User: The target is an archaeal lipoate–protein ligase, or possibly one domain of it, and the binder is an 80-residue minibinder.

Target: MTGNARLKVPGGKMIEAEVELEGKLIRYVRITGDFYFHPEEELEELEETLKGAPIHALYELVEKFLKEKKVTLVGIDAKDIVKVILNAAGQRD

Starting binder: SRYRFSGASEKTSEELGEFARLLESGVSAEEAQRILENTIAFLKENGYTPDVNVTVAEDTDFIKVLKAMLSQYDITMEEQ

Here is the predicted structure of the unmutated complex.
């Protein structure tokens, strides 16, 4: 039931996601990679925020989180985070 | 100059030094975003790859962001 995907972002950075869904809801997500995400503790907070969220609202929730928590990104952006999570969700079996 | 840029030519290092000075001049996050985008465009025009994405938030250390960005071009920025 856990899906996994990796995405090579233009610019040589890698982002990886592990995802479990329950129906249309995110049960669990883990995001890793060699990108700059600051404050560092907010990445785990993002993962917690996404628990229980509908997969169709993913982009809106990620964008809102990054803006409200004042997250600085280098090597990835919000669309990359969303894309790797959606790819991971599609790799579930 | 205040910074050394290992992995860049001398002429490129001079321009990167100018961008660093602008980032230190008391700019807003919106202004810093534009300066960093201009830095990326400059590097691309001068043959440096890859094409790096950056998103800068308020209350960010802009020099730390520049260092992180440059490392993706294999350029090491050090304070002198």
């Amino acid at each position: 039931m856990t899906g996994n995907a990796r995405l090579k972002v233009p610019g040589g950075k890698m982002i990886e996601a592990e995802v479990e869904l329950e129906g249309k809801l995110i049960r669990y997500v883990r995001i890793t990679g060699d990108f700059y995400f600051h404050p560092e503790e907010e990445l785990e907070e993002l993962e917690e925020t996404l628990k229980g969220a509908p997969i169709h609202a993913l982009y809106e929730l990620v964008e809102k989180f990054l803006k409200e928590k004042k997250v600085t990104l280098v090597g990835i952006d919000a669309k990359d985070i969303v894309k790797v999570i959606l790819n991971a969700a599609g790799q579930r079996d | 100059s205040r910074y050394r840029f290992s992995g860049a030519s001398e002429k490129t290092s001079e321009e990167l030094g100018e961008f660093a000075r602008l980032l230190e001049s008391g700019v807003s996050a919106e202004e810093a975003q534009r300066i960093l985008e201009n830095t990326i465009a400059f590097l691309k025009e001068n043959g440096y790859t890859p094409d790096v994405n950056v998103t800068v938030a308020e209350d960010t250390d802009f020099i730390k962001v520049l260092k992180a960005m440059l490392s993706q071009y294999d350029i090491t920025m050090e304070e002198q």

Where do they meet?

Reply: The site includes target strand residues K13, Y36 and T72 to V74, with loop residues G11, K70 and G75 alongside. Binder N53, T55 and A57 hydrogen-bond along this stretch, while the binder's third helix rests against target Y36, V74 and K13. All structures and binding outcomes here are computed, not measured.

User: Each variant mutates the best binder so far, the parent sequence. What do T55->N, K64->F and A68->T do?

Reply: Predicted binding is about the same, so the parent sequence stays. Loop position 55 keeps its hydrogen bond to target L73, which uses only backbone atoms. In the helix, F64 gains packing on target Y36 and T68 adds target V74, but binder Q72 loses its bond to target G75, perhaps cancelling those gains.

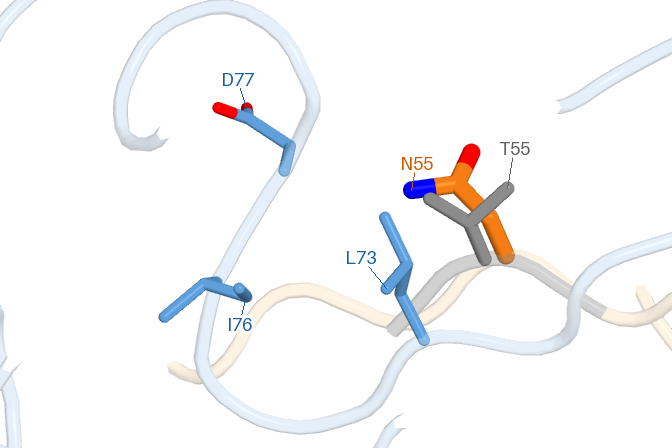
T55->N beside target L73, I76 and D77, with the old side chain gray, the new one orange and target residues blue. Only one of the repeated predictions is pictured each time, with dashes for its possible hydrogen bonds; the description keeps to bonds found in a majority of the models.

User: What about D51->N and A57->I?

Reply: This variant is predicted to bind worse, and its placement is uncertain. In the parent's loop, D51 grazes target P10 and G11, while A57 packs on target K70 and bonds to T72 through its backbone. Branched isoleucine may crowd that pairing.

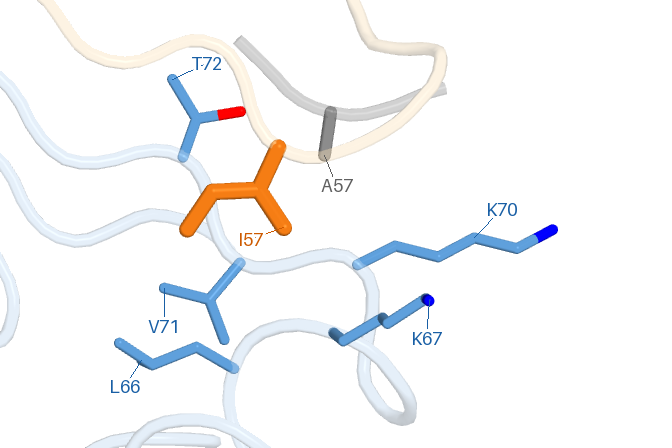
A57->I with target L66, K67, K70, V71 and T72.

User: And P50->V, V54->N and T60->I, all in loops?

Reply: The prediction is worse binding, with no reliable arrangement. Parent P50 rests on target G11, and V54 brushes target L73 and V74. Binder T60 packs on and hydrogen-bonds to target T72; isoleucine lacks its hydroxyl, which could contribute.

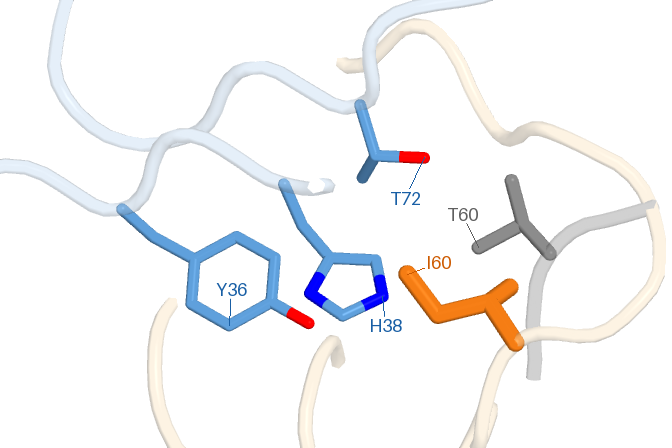
T60->I among target Y36, H38 and T72.

User: How do P50->H and V56->T fare?

Reply: They are predicted to bind worse, leaving the new contacts unclear. Histidine replaces the rigid proline against target G11, and threonine adds polarity where valine skims target T72. These modest contacts do not explain the decline.

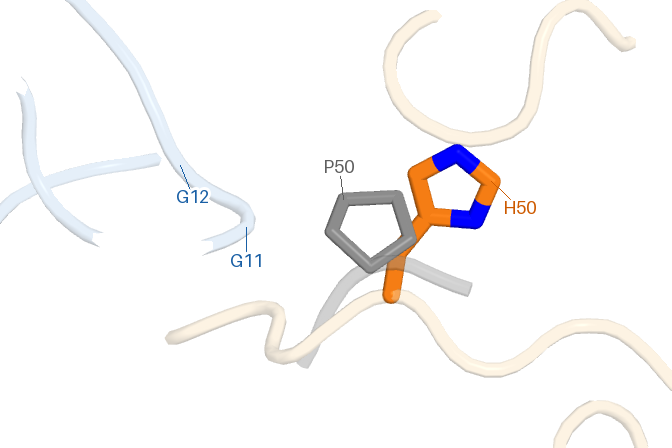
P50->H near target G11 and G12.

User: What happens with A57->M, D59->G and V65->I?

Reply: Modelled binding is worse, and the binder has no dependable position. Glycine removes D59's salt bridge to target K70 and may loosen the loop. The other mutations add bulk, at 57 against target K70 and at helix position 65 near target T72 and V74. Any could be responsible.

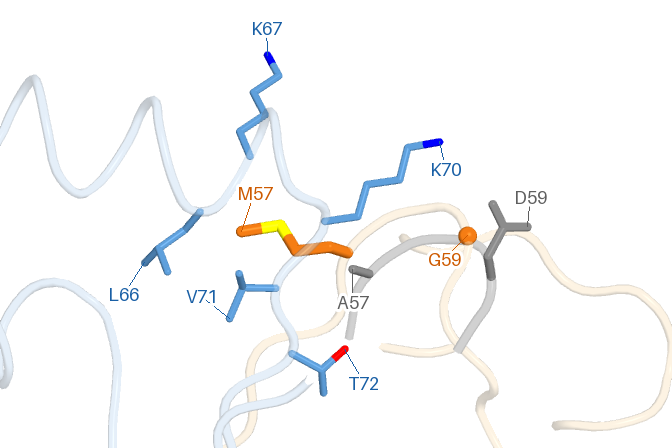
A57->M and D59->G beside target L66, K67, K70, V71 and T72.

User: Suppose the helix takes K64->V, V65->Q and A68->F.

Reply: That variant is expected to bind worse, with an unresolved binding mode. Parent K64 and V65 hardly reach the target, but A68 sits against target Y36, where a phenyl ring may not fit.

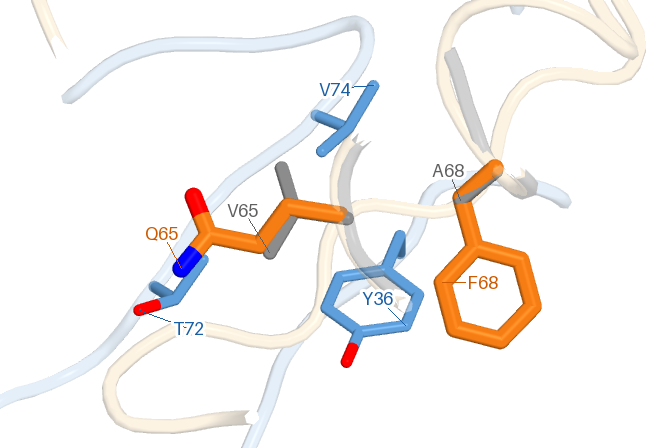
A68->F and V65->Q superimposed on the parent complex, with target Y36, T72 and V74.

User: What about E58->R, T60->N and K64->I?

Reply: Predicted binding is worse, without a trustworthy complex. Arginine puts positive charge near target K70, and asparagine may not reproduce threonine's fit on target T72. Isoleucine replaces a lysine only lightly touching target Y36 and H38. Their effects cannot be separated.

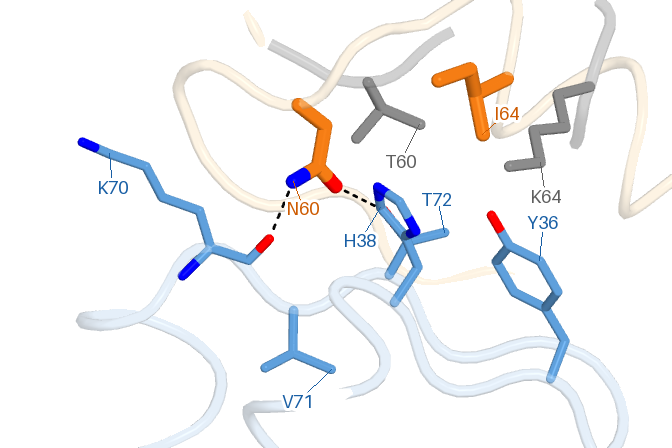
T60->N and K64->I with target Y36, H38, K70, V71 and T72.

User: And P50->D, V54->S and E58->H?

Reply: These too are predicted to bind worse, with the docking in doubt. Among the original residues, only P50 makes real contact, on target G11. Binder V54 lies between the backbone-bonding N53 and T55, so serine might unsettle that segment.

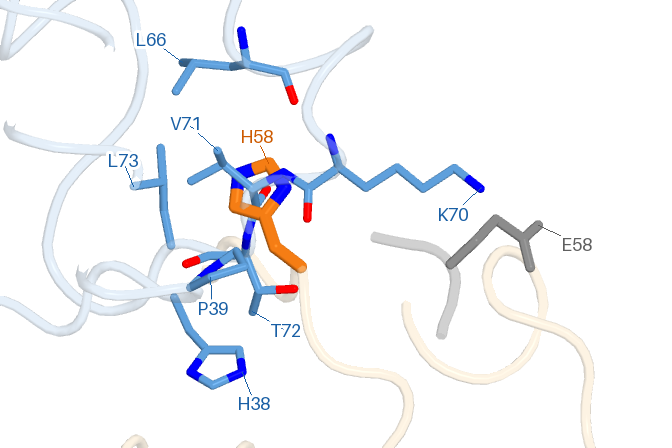
E58->H superimposed on the parent complex, near target H38, P39, L66 and K70 to L73.

User: What do V56->A, D59->Q and Q72->K give?

Reply: Worse predicted binding, and no clear placement. Alanine trims a marginal contact with target T72, and glutamine cannot keep the salt bridge to target K70. Binder Q72 packs on target K13 and bonds to the G75 backbone, so a lysine there may meet charge repulsion.

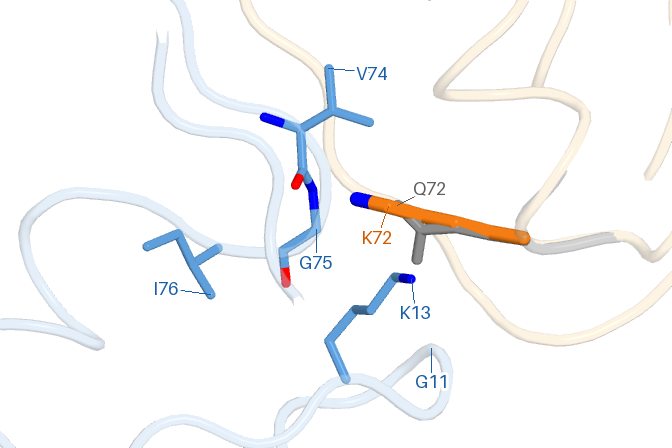
Q72->K superimposed on the parent complex, with target G11, K13, V74, G75 and I76.

User: How about K64->E and Q72->H?

Reply: This variant is predicted to bind better and becomes the parent sequence. H72 trades glutamine's bond to target G75 for one to the target P10 backbone, while packing on K13 and G75. Binder A68 also gains contact with target V74. With E64 only grazing target Y36, histidine's compact polar ring seems the likelier contributor, though neither mutation appears alone.

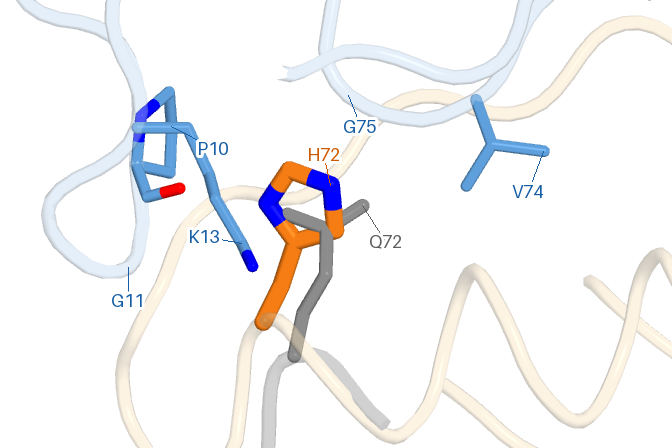
Q72->H among target P10, G11, K13, V74 and G75.

User: What follows from P50->F, A57->D and S71->N?

Reply: The variant is predicted to bind far worse, and its position is unreliable. Parent P50 and helix residue S71 only brush target P10 and K13, respectively. Aspartate could in principle pair with target K70, but may instead disturb A57's close packing and backbone bond to target T72.

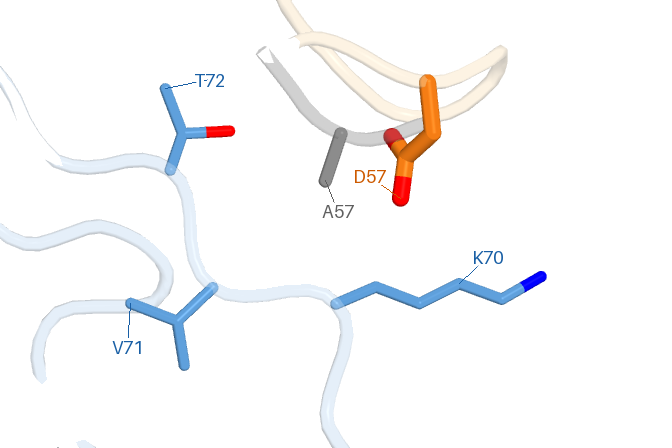
A57->D beside target K70, V71 and T72.

User: And E58->R with V65->A?

Reply: Computed binding is far worse, with no convincing complex. In this parent, E58 forms the salt bridge to target K70 and V65 packs on target Y36. Reversing the charge and shrinking the valine plausibly undermine both.

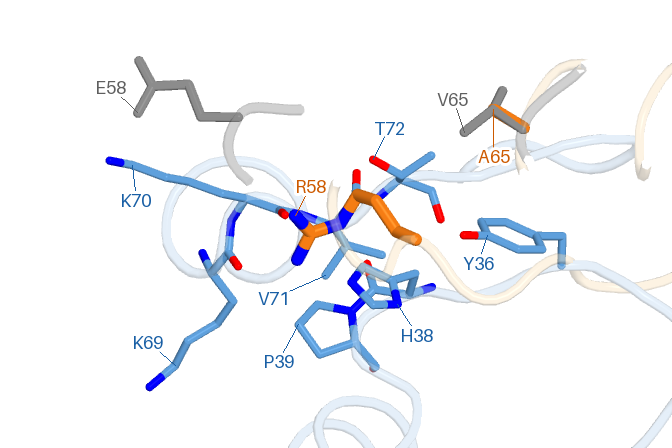
E58->R and V65->A superimposed on the parent complex, with target Y36, H38, P39 and K69 to T72.

User: What about D59->L, T60->A and A68->I?

Reply: They are predicted to bind worse. L59 gains packing on target K70, and I68 keeps alanine's partners, target Y36 and V74. However, A60 touches target T72 without threonine's hydrogen bond, and binder H72 loses its bond to target P10. The added hydrophobic bulk apparently does not compensate.

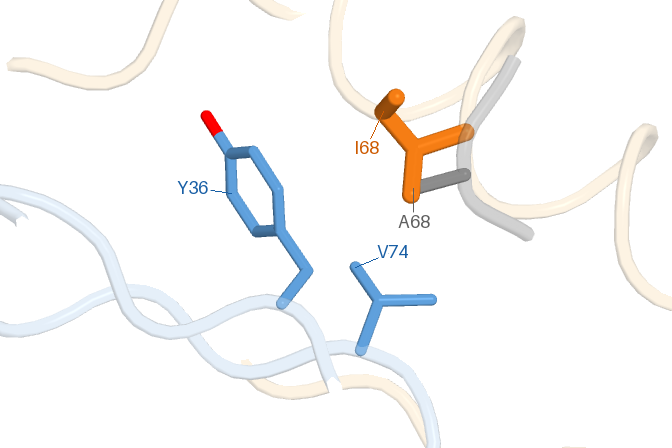
A68->I against target Y36 and V74.

User: How do S6->R, P50->R and D61->P fare?

Reply: This variant is predicted to bind far better and is the new parent sequence. R50 packs on target P10, which proline only grazed. P61 rests on target H38, where aspartate had no lasting contact. Binder T60 and E64 now pack on target Y36, and E64 hydrogen-bonds to it. Proline may steady the loop leading into the helix, but credit cannot be assigned. Strand position 6 has no persistent target contact before or after.

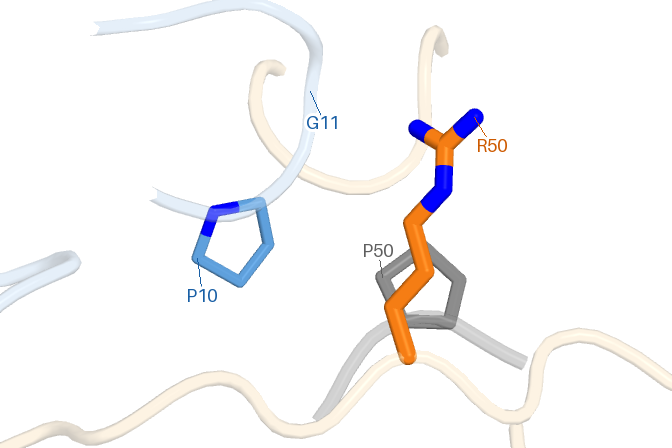
P50->R beside target P10 and G11.

User: What do V54->L, M69->E and D74->F do?

Reply: Far worse binding is predicted, with the arrangement uncertain. Binder V54 and D74 make only glancing contacts, but helix residue M69 packs on target V74. A charge against that hydrophobic side chain is a plausible cause.

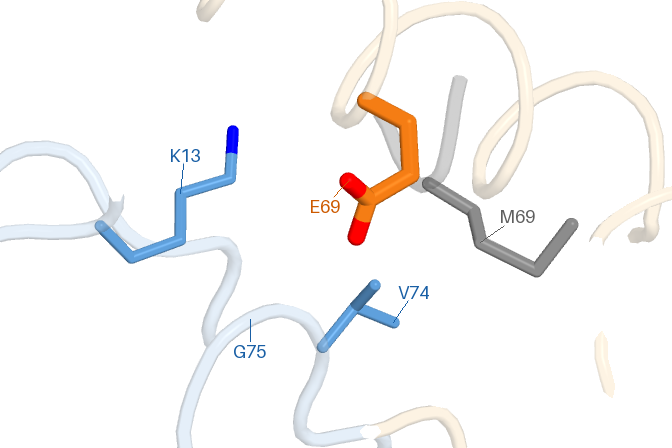
M69->E near target K13, V74 and G75.

User: And S71->Q with H72->Y?

Reply: The pair is predicted to bind far worse. Q71 loses serine's light touch on target K13. Y72 packs on target K13, V74 and G75, but bonds to the backbone of V74 instead of P10. Binder T60 and E64 also lose their hold on target Y36, suggesting that the larger ring shifts the helix.

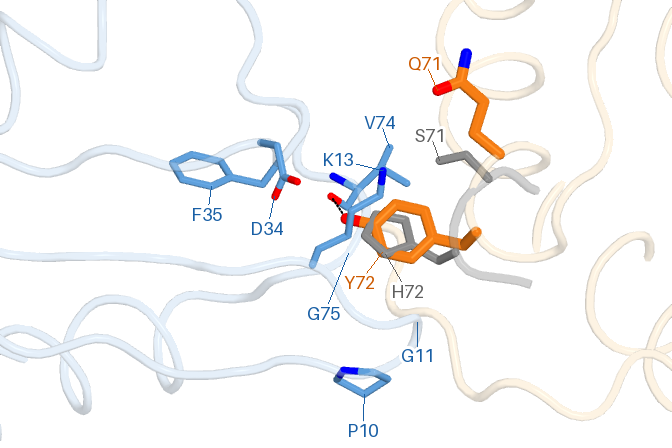
H72->Y and S71->Q with target P10, G11, K13, D34, F35, V74 and G75.

User: What about R50->Y, E64->P and D74->P?

Reply: Predicted binding is essentially unchanged, so the parent sequence stays. Y50 packs on target P10 as arginine does. P64 gives up the hydrogen bond and most contact with target Y36, which binder T60 also leaves, and P74 no longer brushes target G11. A new backbone bond from binder H72 to target G11 may offset this.

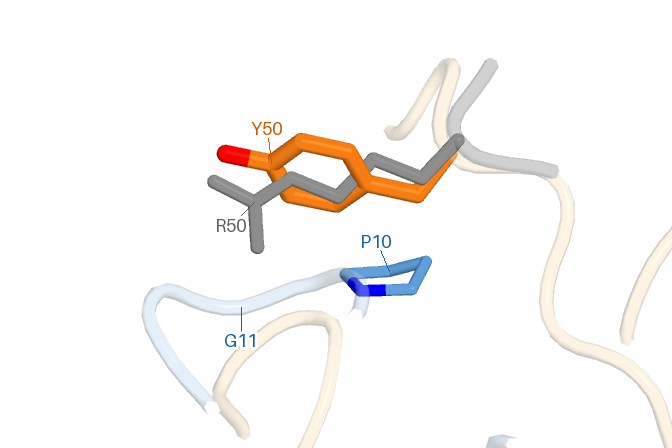
R50->Y beside target P10 and G11.

User: Which design is best overall?

Reply: The one carrying S6->R, P50->R, D61->P, K64->E and Q72->H. It is predicted to bind far better than the start, with a confidently modelled interface.

Final binder: SRYRFRGASEKTSEELGEFARLLESGVSAEEAQRILENTIAFLKENGYTRDVNVTVAEDTPFIEVLKAMLSHYDITMEEQ

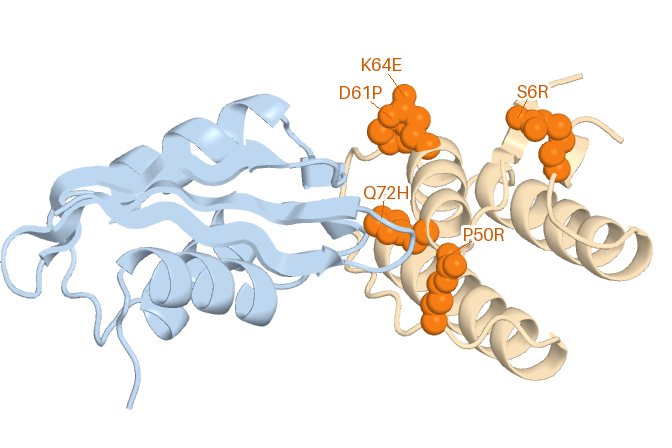
The final complex, with the target pale blue, the binder pale orange and side chains that differ from the start as orange spheres.

User: What does this target want from a binder?

Reply: The predictions favor an extended segment in which binder N53, T55 and A57 hydrogen-bond to target G75, L73 and T72, with a small residue at 57. They favor threonine at 60, bonding to target T72, and proline at 61 on target H38. In the helix, nonpolar V65, A68 and M69 cover target Y36 and V74, while H72 packs on target K13 and bonds to the P10 backbone. Position 50 accepts arginine or tyrosine against target P10. E64 bonds to target Y36 but appears replaceable.

The predictions disfavor larger side chains at 57, losing T60, positive charge near target K70, glutamate at 69, and lysine or tyrosine at 72. Every variant combines mutations, so these individual preferences remain inferences.